# Substitutions in a minibinder against a putative (iso)eugenol O-methyltransferase

The target is a putative (iso)eugenol O-methyltransferase from Pentapetalae.

Target sequence: MADAKHAAVELLQAQAHIWNHMFNFINSMSLKSAIQLGIPDAIHSHGRPISLSQLIAALPVHPAKARCIPRLMRILVHSGFFANAKIKGNDEEEGFVLTSASKLLLKDSPLSVTPFLLAMLDPLKLL

Starting binder, the first reference: MSAKAQVIESFFLLAGDEPYFDEILTMFLLLMGATDDEAIEFDEIADTGDKQRQKEFMIRFVEAQ

The predicted pose of the binder on its target:
């Protein structure tokens, strides 16, 4: 009988729909945290691919929470706000660079969308 | 069995194999106000790859909220 299979598929689809909505929210909050920490500007000021340890040292992050920065960056690389690039002279380590999207998040850019994004996401802070 | 625990069980069943699942859970914990000690403990559990331990941690965390 196909009716029981249809009900089970509908339940799984409904649950997945809820989780997709939650992922979108968490991704938005991750971006907000990166902007509030000044990550786009820290990468820009470095002028070259920035290592994870160099990035953490440049951020106003409590040492206990610094362990969350690698996970934050993985989310944001996956979502296309940052990219990995090799650090010259170190074949075993990649650093972070801006993408076209995160260049729009530089505070001093005349095209910056940072004030709009922070206003939309202001009630919550991840880090 | 609490309703919160049932939601966490469903989340791990449906999304536990998604890319960046551990990262999403880490950010969720921080959003929900996890202490430094809770964030460190979860990070260590996530590094093991043990989904059952992650799930048990999350159930304890949400039930304490």
């Amino acid at each position: 009988m196909a009716d029981a299979k249809h009900a089970a598929v509908e339940l799984l689809q409904a649950q997945a729909h809820i989780w997709n909505h939650m992922f979108n929210f968490i991704n938005s909050m991750s971006l907000k945290s990166a902007i509030q920490l000044g990550i786009p500007d820290a990468i820009h000021s470095h002028g070259r691919p920035i290592s994870l340890s160099q990035l953490i040292a440049a951020l106003p992050v409590h040492p206990a929470k610094a362990r969350c920065i690698p996970r934050l960056m993985r989310i944001l690389v996956h979502s296309g706000f940052f990219a990995n690039a090799k650090i010259k002279g170190n074949d075993e380590e990649e650093g972070f660079v801006l993408t076209s999207a995160s260049k729009l998040l530089l505070k001093d850019s005349p095209l910056s969308v940072t004030p709009f994004l922070l206003a939309m996401l202001d009630p919550l802070k991840l880090l | 069995m609490s309703a919160k625990a049932q939601v966490i069980e469903s989340f791990f069943l449906l999304a536990g194999d998604e890319p960046y699942f551990d990262e999403i859970l880490t950010m969720f914990l921080l959003l929900m106000g996890a202490t430094d000690d809770e964030a460190i403990e979860f990070d260590e559990i996530a590094d093991t790859g043990d989904k059952q331990r992650q799930k048990e941690f999350m159930i304890r965390f949400v039930e304490a909220q």

All structures and outcomes below are predictions from a structural model, plausible but not confirmed by measurement.

1. What follows from changing the binder's glutamate 23 to aspartate? Predicted affinity is higher, and this mutant becomes the reference. In helix 2, either acid forms salt bridges with the target's Arg71 and Arg74 and lies against Ile75. The shorter side chain may let its neighbours settle closer, since binder Asp22 gains a bridge to target Arg71, while binder Ser10 and Asp43 now pack against target Gln15 and Arg67, respectively.

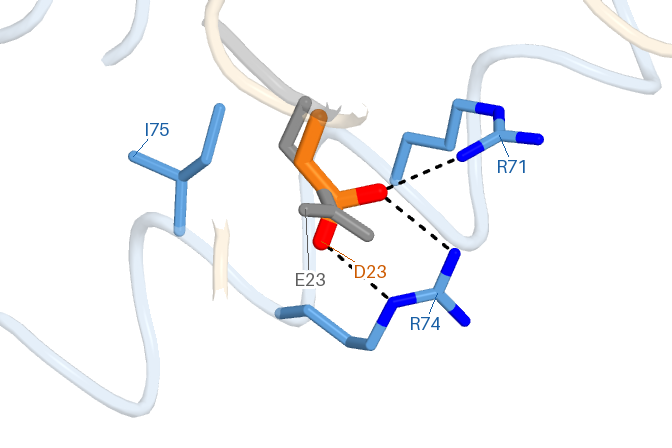
Glutamate 23 to aspartate, with the old side chain gray, the new one orange, and target Arg71, Arg74 and Ile75 blue. Each close-up shows one of several predicted models, with close polar atoms joined by dashes; some don't hold up in repeat predictions, and the text doesn't count them.

2. How does the binder fare with leucine 31 to glutamine? It is less likely to bind, by the model. This helix 2 leucine rests on the target's Ile26 and Met29, whereas glutamine meets Phe25 and Ile26. A polar amide is probably a poorer match for these hydrophobic side chains, which offer it no good hydrogen-bonding partner in exchange for lost water.

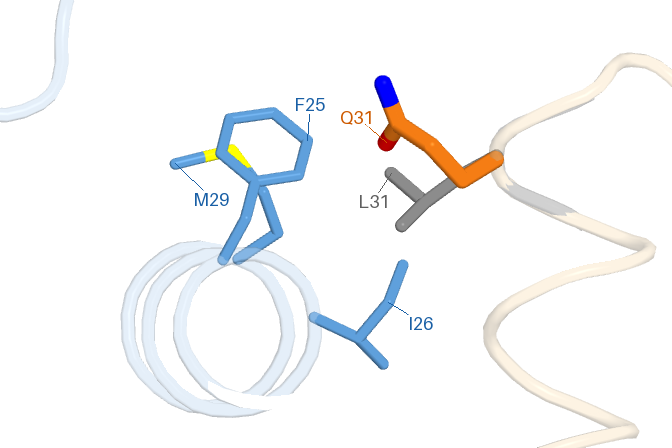
Leucine 31 to glutamine, beside target Phe25, Ile26 and Met29.

3. What happens when aspartate 23 to tyrosine is paired with methionine 27 to arginine? The mutant is far inferior by the score. In the reference, these helix 2 residues bridge to the target's Arg71 and Arg74 and cover its Leu72 and Ile75. The model cannot place the mutant reliably, so its contacts are unknown. Removing an acid and adding a positive charge near arginines could both hurt.

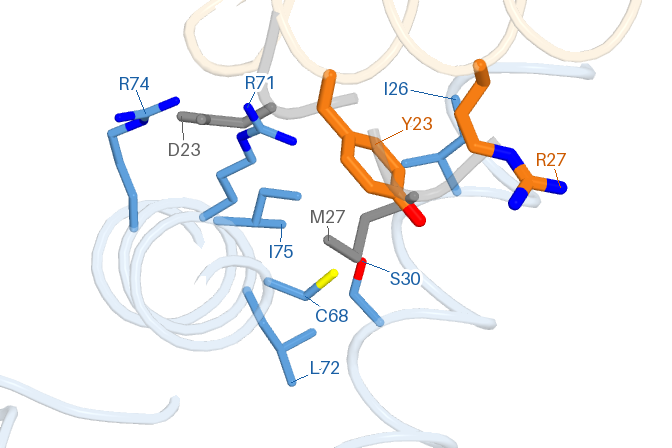
Aspartate 23 to tyrosine and methionine 27 to arginine, with target Arg71, Leu72, Arg74 and Ile75.

4. What is the effect of leucine 31 to methionine together with alanine 46 to glutamate? Predicted affinity is much lower. Methionine keeps the contacts with target Ile26 and Met29, and Glu46 in helix 3 forms a salt bridge with target Arg71, which alanine only grazes. However, binder Asp22 and Asp47 lose their bridges to that arginine. The acids may be competing for one partner, though a cost from methionine cannot be excluded.

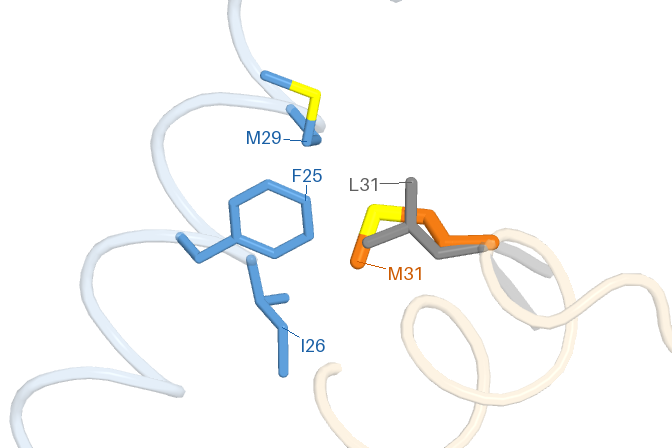
Leucine 31 to methionine, near target Phe25, Ile26 and Met29.

5. How do methionine 27 to leucine and aspartate 43 to alanine act in combination? By the model, binding is much less likely. Leucine still contacts the target's Leu72 and Ile75, but Ala43 in helix 3 gives up the salt bridges to its Arg67 and Arg71. Binder Leu30 and Asp36 also let go of target Lys65. Lost charge pairing is a plausible cause, although this mutant does not separate the two substitutions.

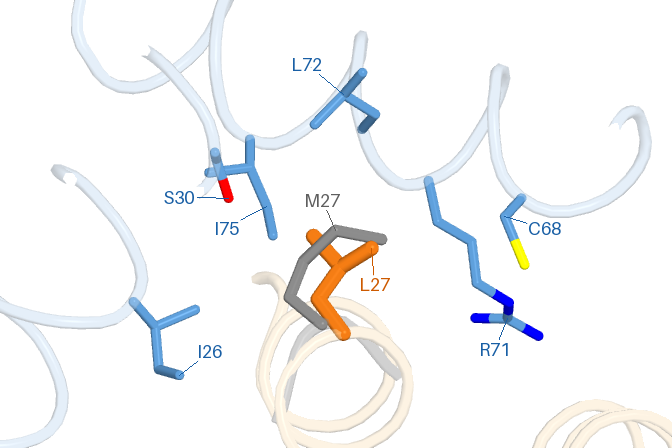
Methionine 27 to leucine, with target Ile26, Arg71, Leu72 and Ile75.

6. Where does phenylalanine 28 to aspartate leave the binder? Predicted affinity is about the same, and the reference stays. Both side chains touch the target's Ile26 from helix 2. Elsewhere, gains and losses may cancel: binder Leu14 and Glu18 pick up target Trp19 and Phe23, respectively, while contacts such as the bridge from binder Asp22 to target Arg71 disappear. The ring seems dispensable here.

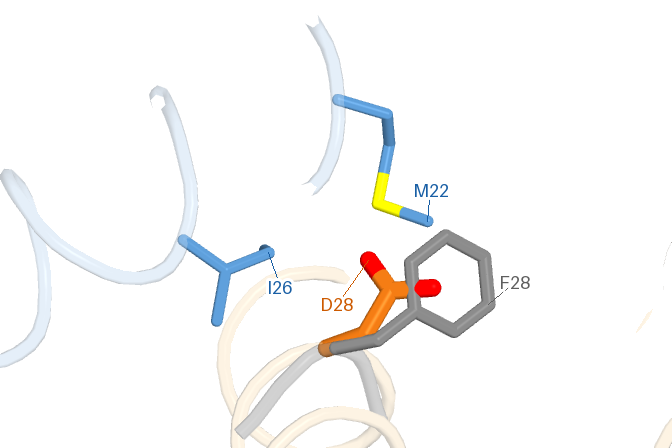
Phenylalanine 28 to aspartate, beside target Met22 and Ile26.

7. What comes of changing leucine 14 to tryptophan? The mutant is level with the reference by the score and is not kept. From helix 1, leucine lies against the target's Leu12, Gln15 and Ala16, whereas tryptophan reaches Ala16, Trp19 and Phe23. The larger side chain appears to exchange one patch of surface for another of similar value.

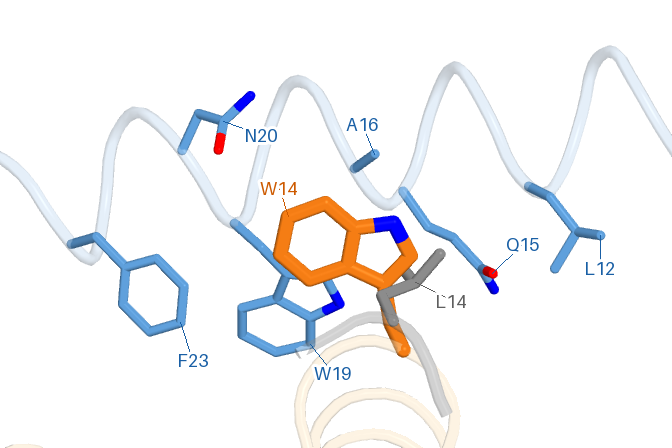
Leucine 14 to tryptophan, with target Leu12, Gln15, Ala16, Trp19 and Phe23.

8. How does the model judge methionine 27 to tyrosine? Predicted affinity is far lower. Methionine fits against the target's Leu72 and Ile75, but with tyrosine no dependable bound arrangement emerges. Because this substitution is made alone, it shows that position 27 is sensitive. A rigid ring with a polar tip probably cannot fit where a flexible, nonpolar chain does.

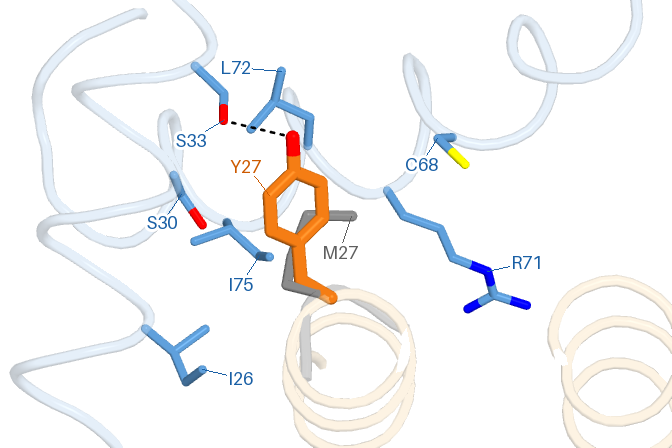
Methionine 27 to tyrosine, among target Ile26, Cys68, Leu72 and Ile75.

9. What does phenylalanine 11 to tryptophan do? Binding is about as likely as before, by the model, so the reference is unchanged. This helix 1 phenylalanine leans on the target's Trp19 and Phe23, and tryptophan keeps both contacts while extending to Ile26. Touching more of the target brings no evident benefit at this position.

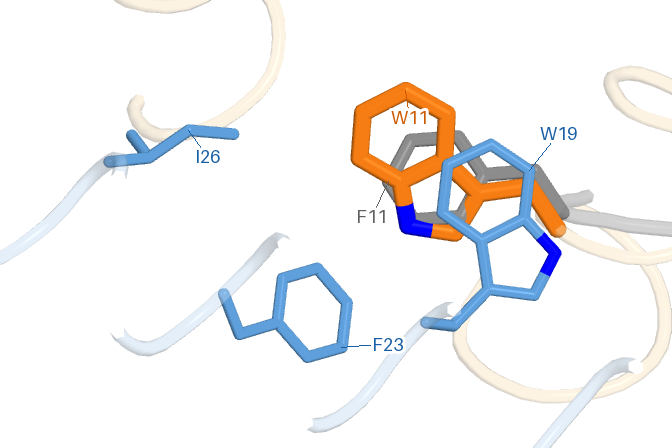
Phenylalanine 11 to tryptophan, near target Trp19, Phe23 and Ile26.

10. What results from glutamate 44 to glutamine plus alanine 46 to glutamine? This helix 3 mutant is inferior by the score. Position 44 loses its salt bridge to target Arg67 and has no lasting contact left. Gln46 hydrogen-bonds to target Arg71, which alanine hardly reaches, but binder Asp22 and Asp47 lose that arginine, and Asp47 turns to target Arg67. A neutral hydrogen bond may not repay the disrupted charge pairs.

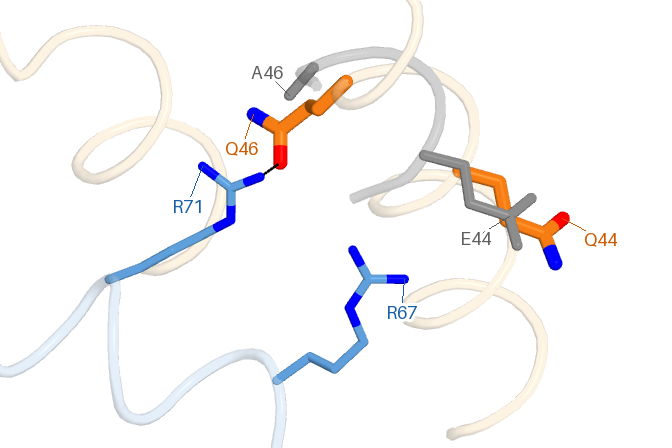
Glutamate 44 to glutamine and alanine 46 to glutamine, with target Arg67 and Arg71.

11. How does the binder respond to phenylalanine 11 to glycine? Predicted affinity is much higher, making this mutant the new reference. Phenylalanine covers the target's Trp19 and Phe23, while glycine only brushes Trp19. Other binder residues step in: Val7 gains a backbone hydrogen bond to target Trp19, Phe21 meets target Phe23, and Met27 trades target Ile75 for Ile26. A bulky ring at 11 may obstruct a closer fit, which would also explain why tryptophan is no help.

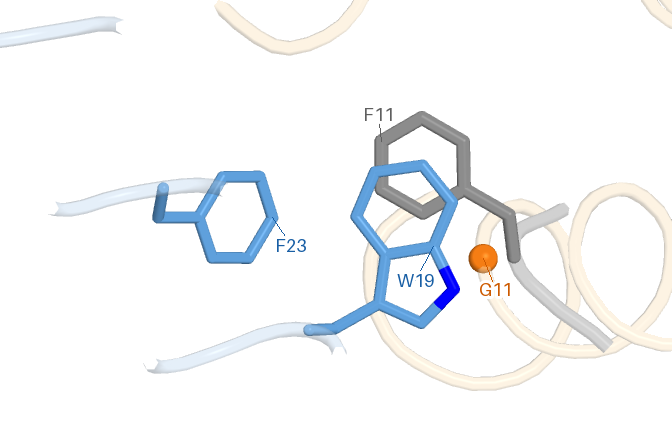
Phenylalanine 11 to glycine, beside target Trp19 and Phe23.

12. What follows from phenylalanine 21 to leucine with isoleucine 24 to arginine? The model finds this mutant far less likely to bind. In helix 2, position 21 keeps target Trp19 but loses Phe23, and position 24 keeps target Phe23 and Ile75 but loses Ile26. Helix 1 gains some contacts, yet its Val7 and Ser10 lose their hydrogen bonds to target Trp19. A missing ring and a charge in a hydrophobic patch could each contribute.

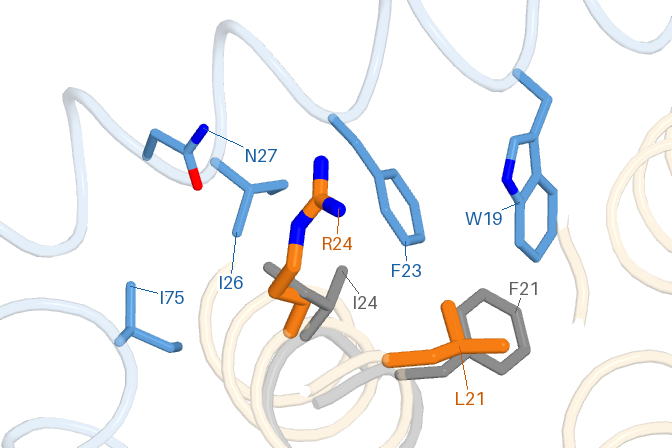
Phenylalanine 21 to leucine and isoleucine 24 to arginine, with target Trp19, Phe23, Ile26 and Ile75.

13. What happens with valine 7 to leucine and aspartate 47 to lysine? The mutant is superior by the score, and both substitutions enter the reference. In helix 1, valine contacts only target Trp19; leucine preserves that contact and the backbone hydrogen bond while adding target Gln15, Ile18 and Met22. Binder Ile8 also reaches Trp19. In helix 3, Lys47 forfeits a bridge to target Arg71 and sits near the similarly charged Arg67. The added packing may outweigh an electrostatic cost, but neither substitution is tested alone.

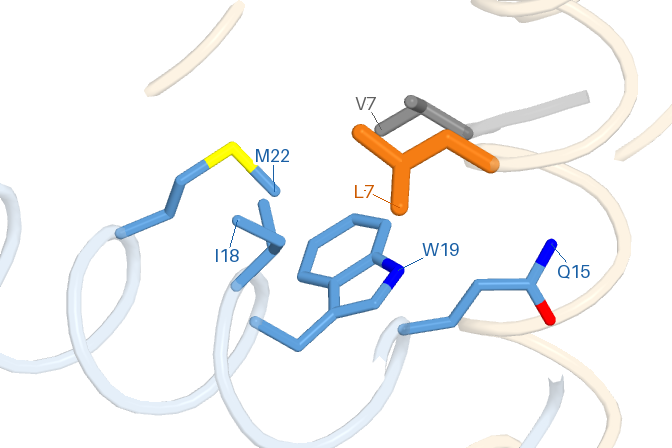
Valine 7 to leucine, among target Gln15, Ile18, Trp19 and Met22.

14. What is the effect of aspartate 43 to serine? Predicted affinity is lower. Aspartate pairs with both Arg67 and Arg71 of the target, whereas the small, neutral serine scarcely reaches Arg71. Binder Glu44 also loses its bridge to target Arg67. Although binder Lys47 is no longer close to that arginine, the result suggests that a negative charge at 43 matters, in keeping with the earlier alanine mutant.

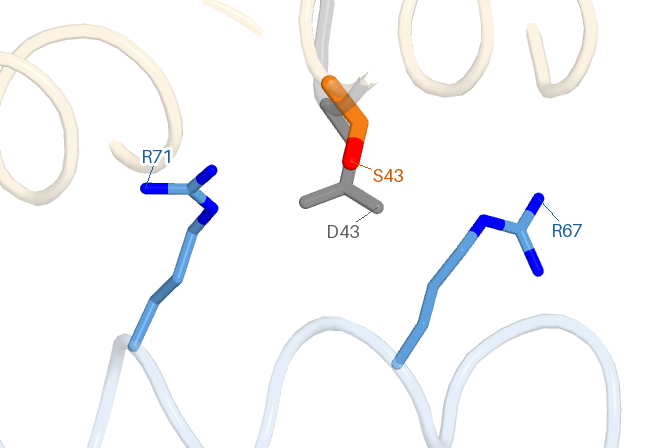
Aspartate 43 to serine, near target Arg67 and Arg71.

15. How does the binder fare with aspartate 23 to alanine and leucine 30 to aspartate? By the score, it is far inferior. Ala23 still touches the target's Arg71 and Ile75 but cannot form salt bridges with Arg71 or Arg74. Further along helix 2, position 30 swaps packing against target Cys68 for a bridge to Arg71. Binder Asp22 gains a bridge to target Arg74, yet the new pairs apparently cannot replace the original charges and packing.

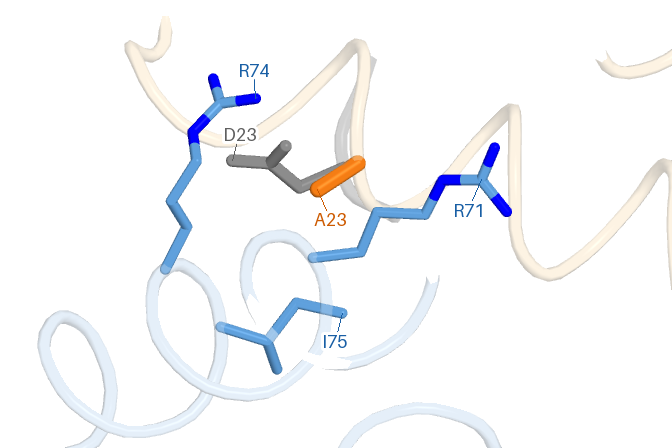
Aspartate 23 to alanine, with target Arg71, Arg74 and Ile75.

16. What comes of combining leucine 14 to lysine with phenylalanine 28 to aspartate? Binding is much less likely, by the model. Leucine rests on the target's Leu12 and Ala16, but lysine finds no stable partner; position 28 still touches target Ile26. The binder shifts, and its Leu7 loses target Gln15, Ile18 and the hydrogen bond to Trp19. Lysine is the likelier cause, since Asp28 alone makes little difference, albeit in an earlier reference.

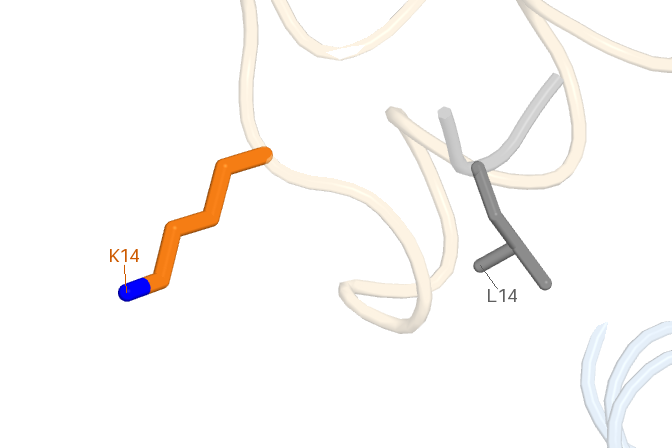
Leucine 14 to lysine, with the old binder overlaid on the new pose and no target residue drawn.

17. Where does leucine 7 to phenylalanine leave the design? Predicted affinity is essentially unchanged, and leucine stays. Both residues contact the target's Gln15, Ile18, Trp19 and Met22 and make the backbone hydrogen bond to Trp19. Binder Phe28 gains target Met22, while binder Leu31 loses target Ile26. Either large hydrophobic side chain seems able to cover this patch.

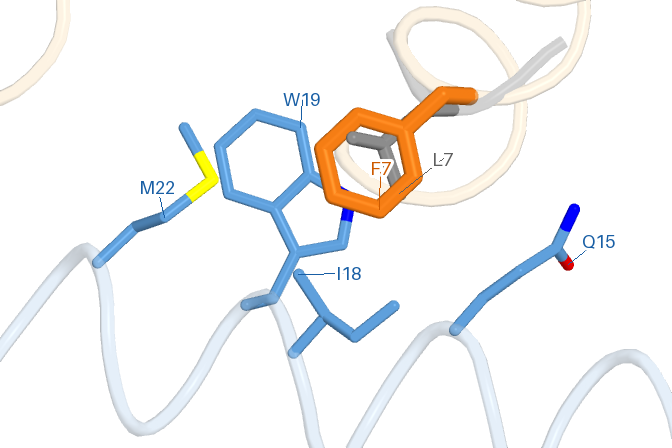
Leucine 7 to phenylalanine, beside target Gln15, Ile18, Trp19 and Met22.

18. What results from leucine 7 to valine alongside alanine 46 to isoleucine? Predicted affinity is far lower. Valine retains target Trp19 but gives up Gln15, Ile18 and Met22, and binder Ile8 loses its contact with Trp19. Ile46 presses against target Arg71, which alanine only skims. Reduced packing at 7 fits the other mutants there, though isoleucine may also disturb the acids around that arginine.

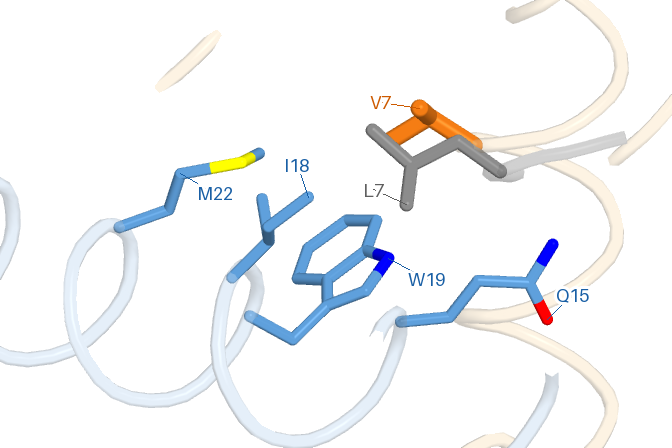
Leucine 7 to valine, with target Gln15, Ile18, Trp19 and Met22.

19. What does glutamine 6 to asparagine do? The mutant is comparable by the score, so the reference stands. Either amide makes only glancing contact with the target's Gln15 from helix 1, and shortening the side chain presumably removes little that the interface uses.

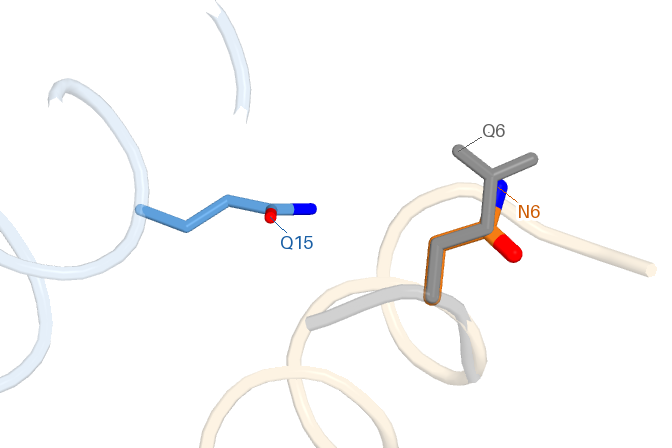
Glutamine 6 to asparagine, near target Gln15.

The best design overall is mutant 13, whose predicted affinity is much higher than that of the starting binder. It carries valine 7 to leucine, phenylalanine 11 to glycine, glutamate 23 to aspartate and aspartate 47 to lysine.

Final sequence: MSAKAQLIESGFLLAGDEPYFDDILTMFLLLMGATDDEAIEFDEIAKTGDKQRQKEFMIRFVEAQ

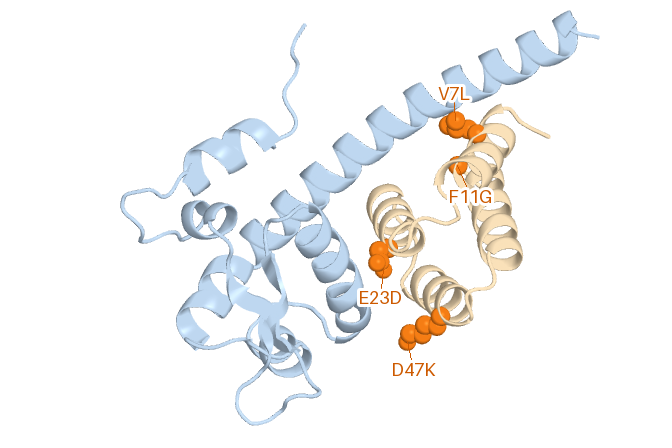
The whole final complex, with the target pale blue, the binder pale orange and the side chains that differ from the start as orange spheres.

Against the target's largely hydrophobic stretch from Leu12 to Met29, the predictions favor nonpolar side chains of suitable size. On binder helix 1, that means leucine or phenylalanine at 7, leucine or tryptophan at 14, and glycine in place of an aromatic ring at 11. On helix 2, they favor keeping Phe21, Ile24, Met27, Leu30 and Leu31, which together cover part of this stretch and the target's Cys68, Leu72 and Ile75. The evidence for 21, 24 and 30 comes only from paired substitutions. Positions 6 and 28 each tolerate the single substitution tried.

Against the target's Arg67, Arg71 and Arg74, the predictions favor well-placed acids, especially aspartates at binder positions 23 and 43, with Asp22 and Glu44 supplying further salt bridges. Lys47 is carried along with Leu7 and has no demonstrated merit of its own. The predictions disfavor tyrosine at 27, glutamine at 31 and loss of the acid at 43. They also disfavor the combinations that remove the acid at 23, enlarge Ala46 or put a charge at 14, 24, 27 or 30, even when a new salt bridge forms.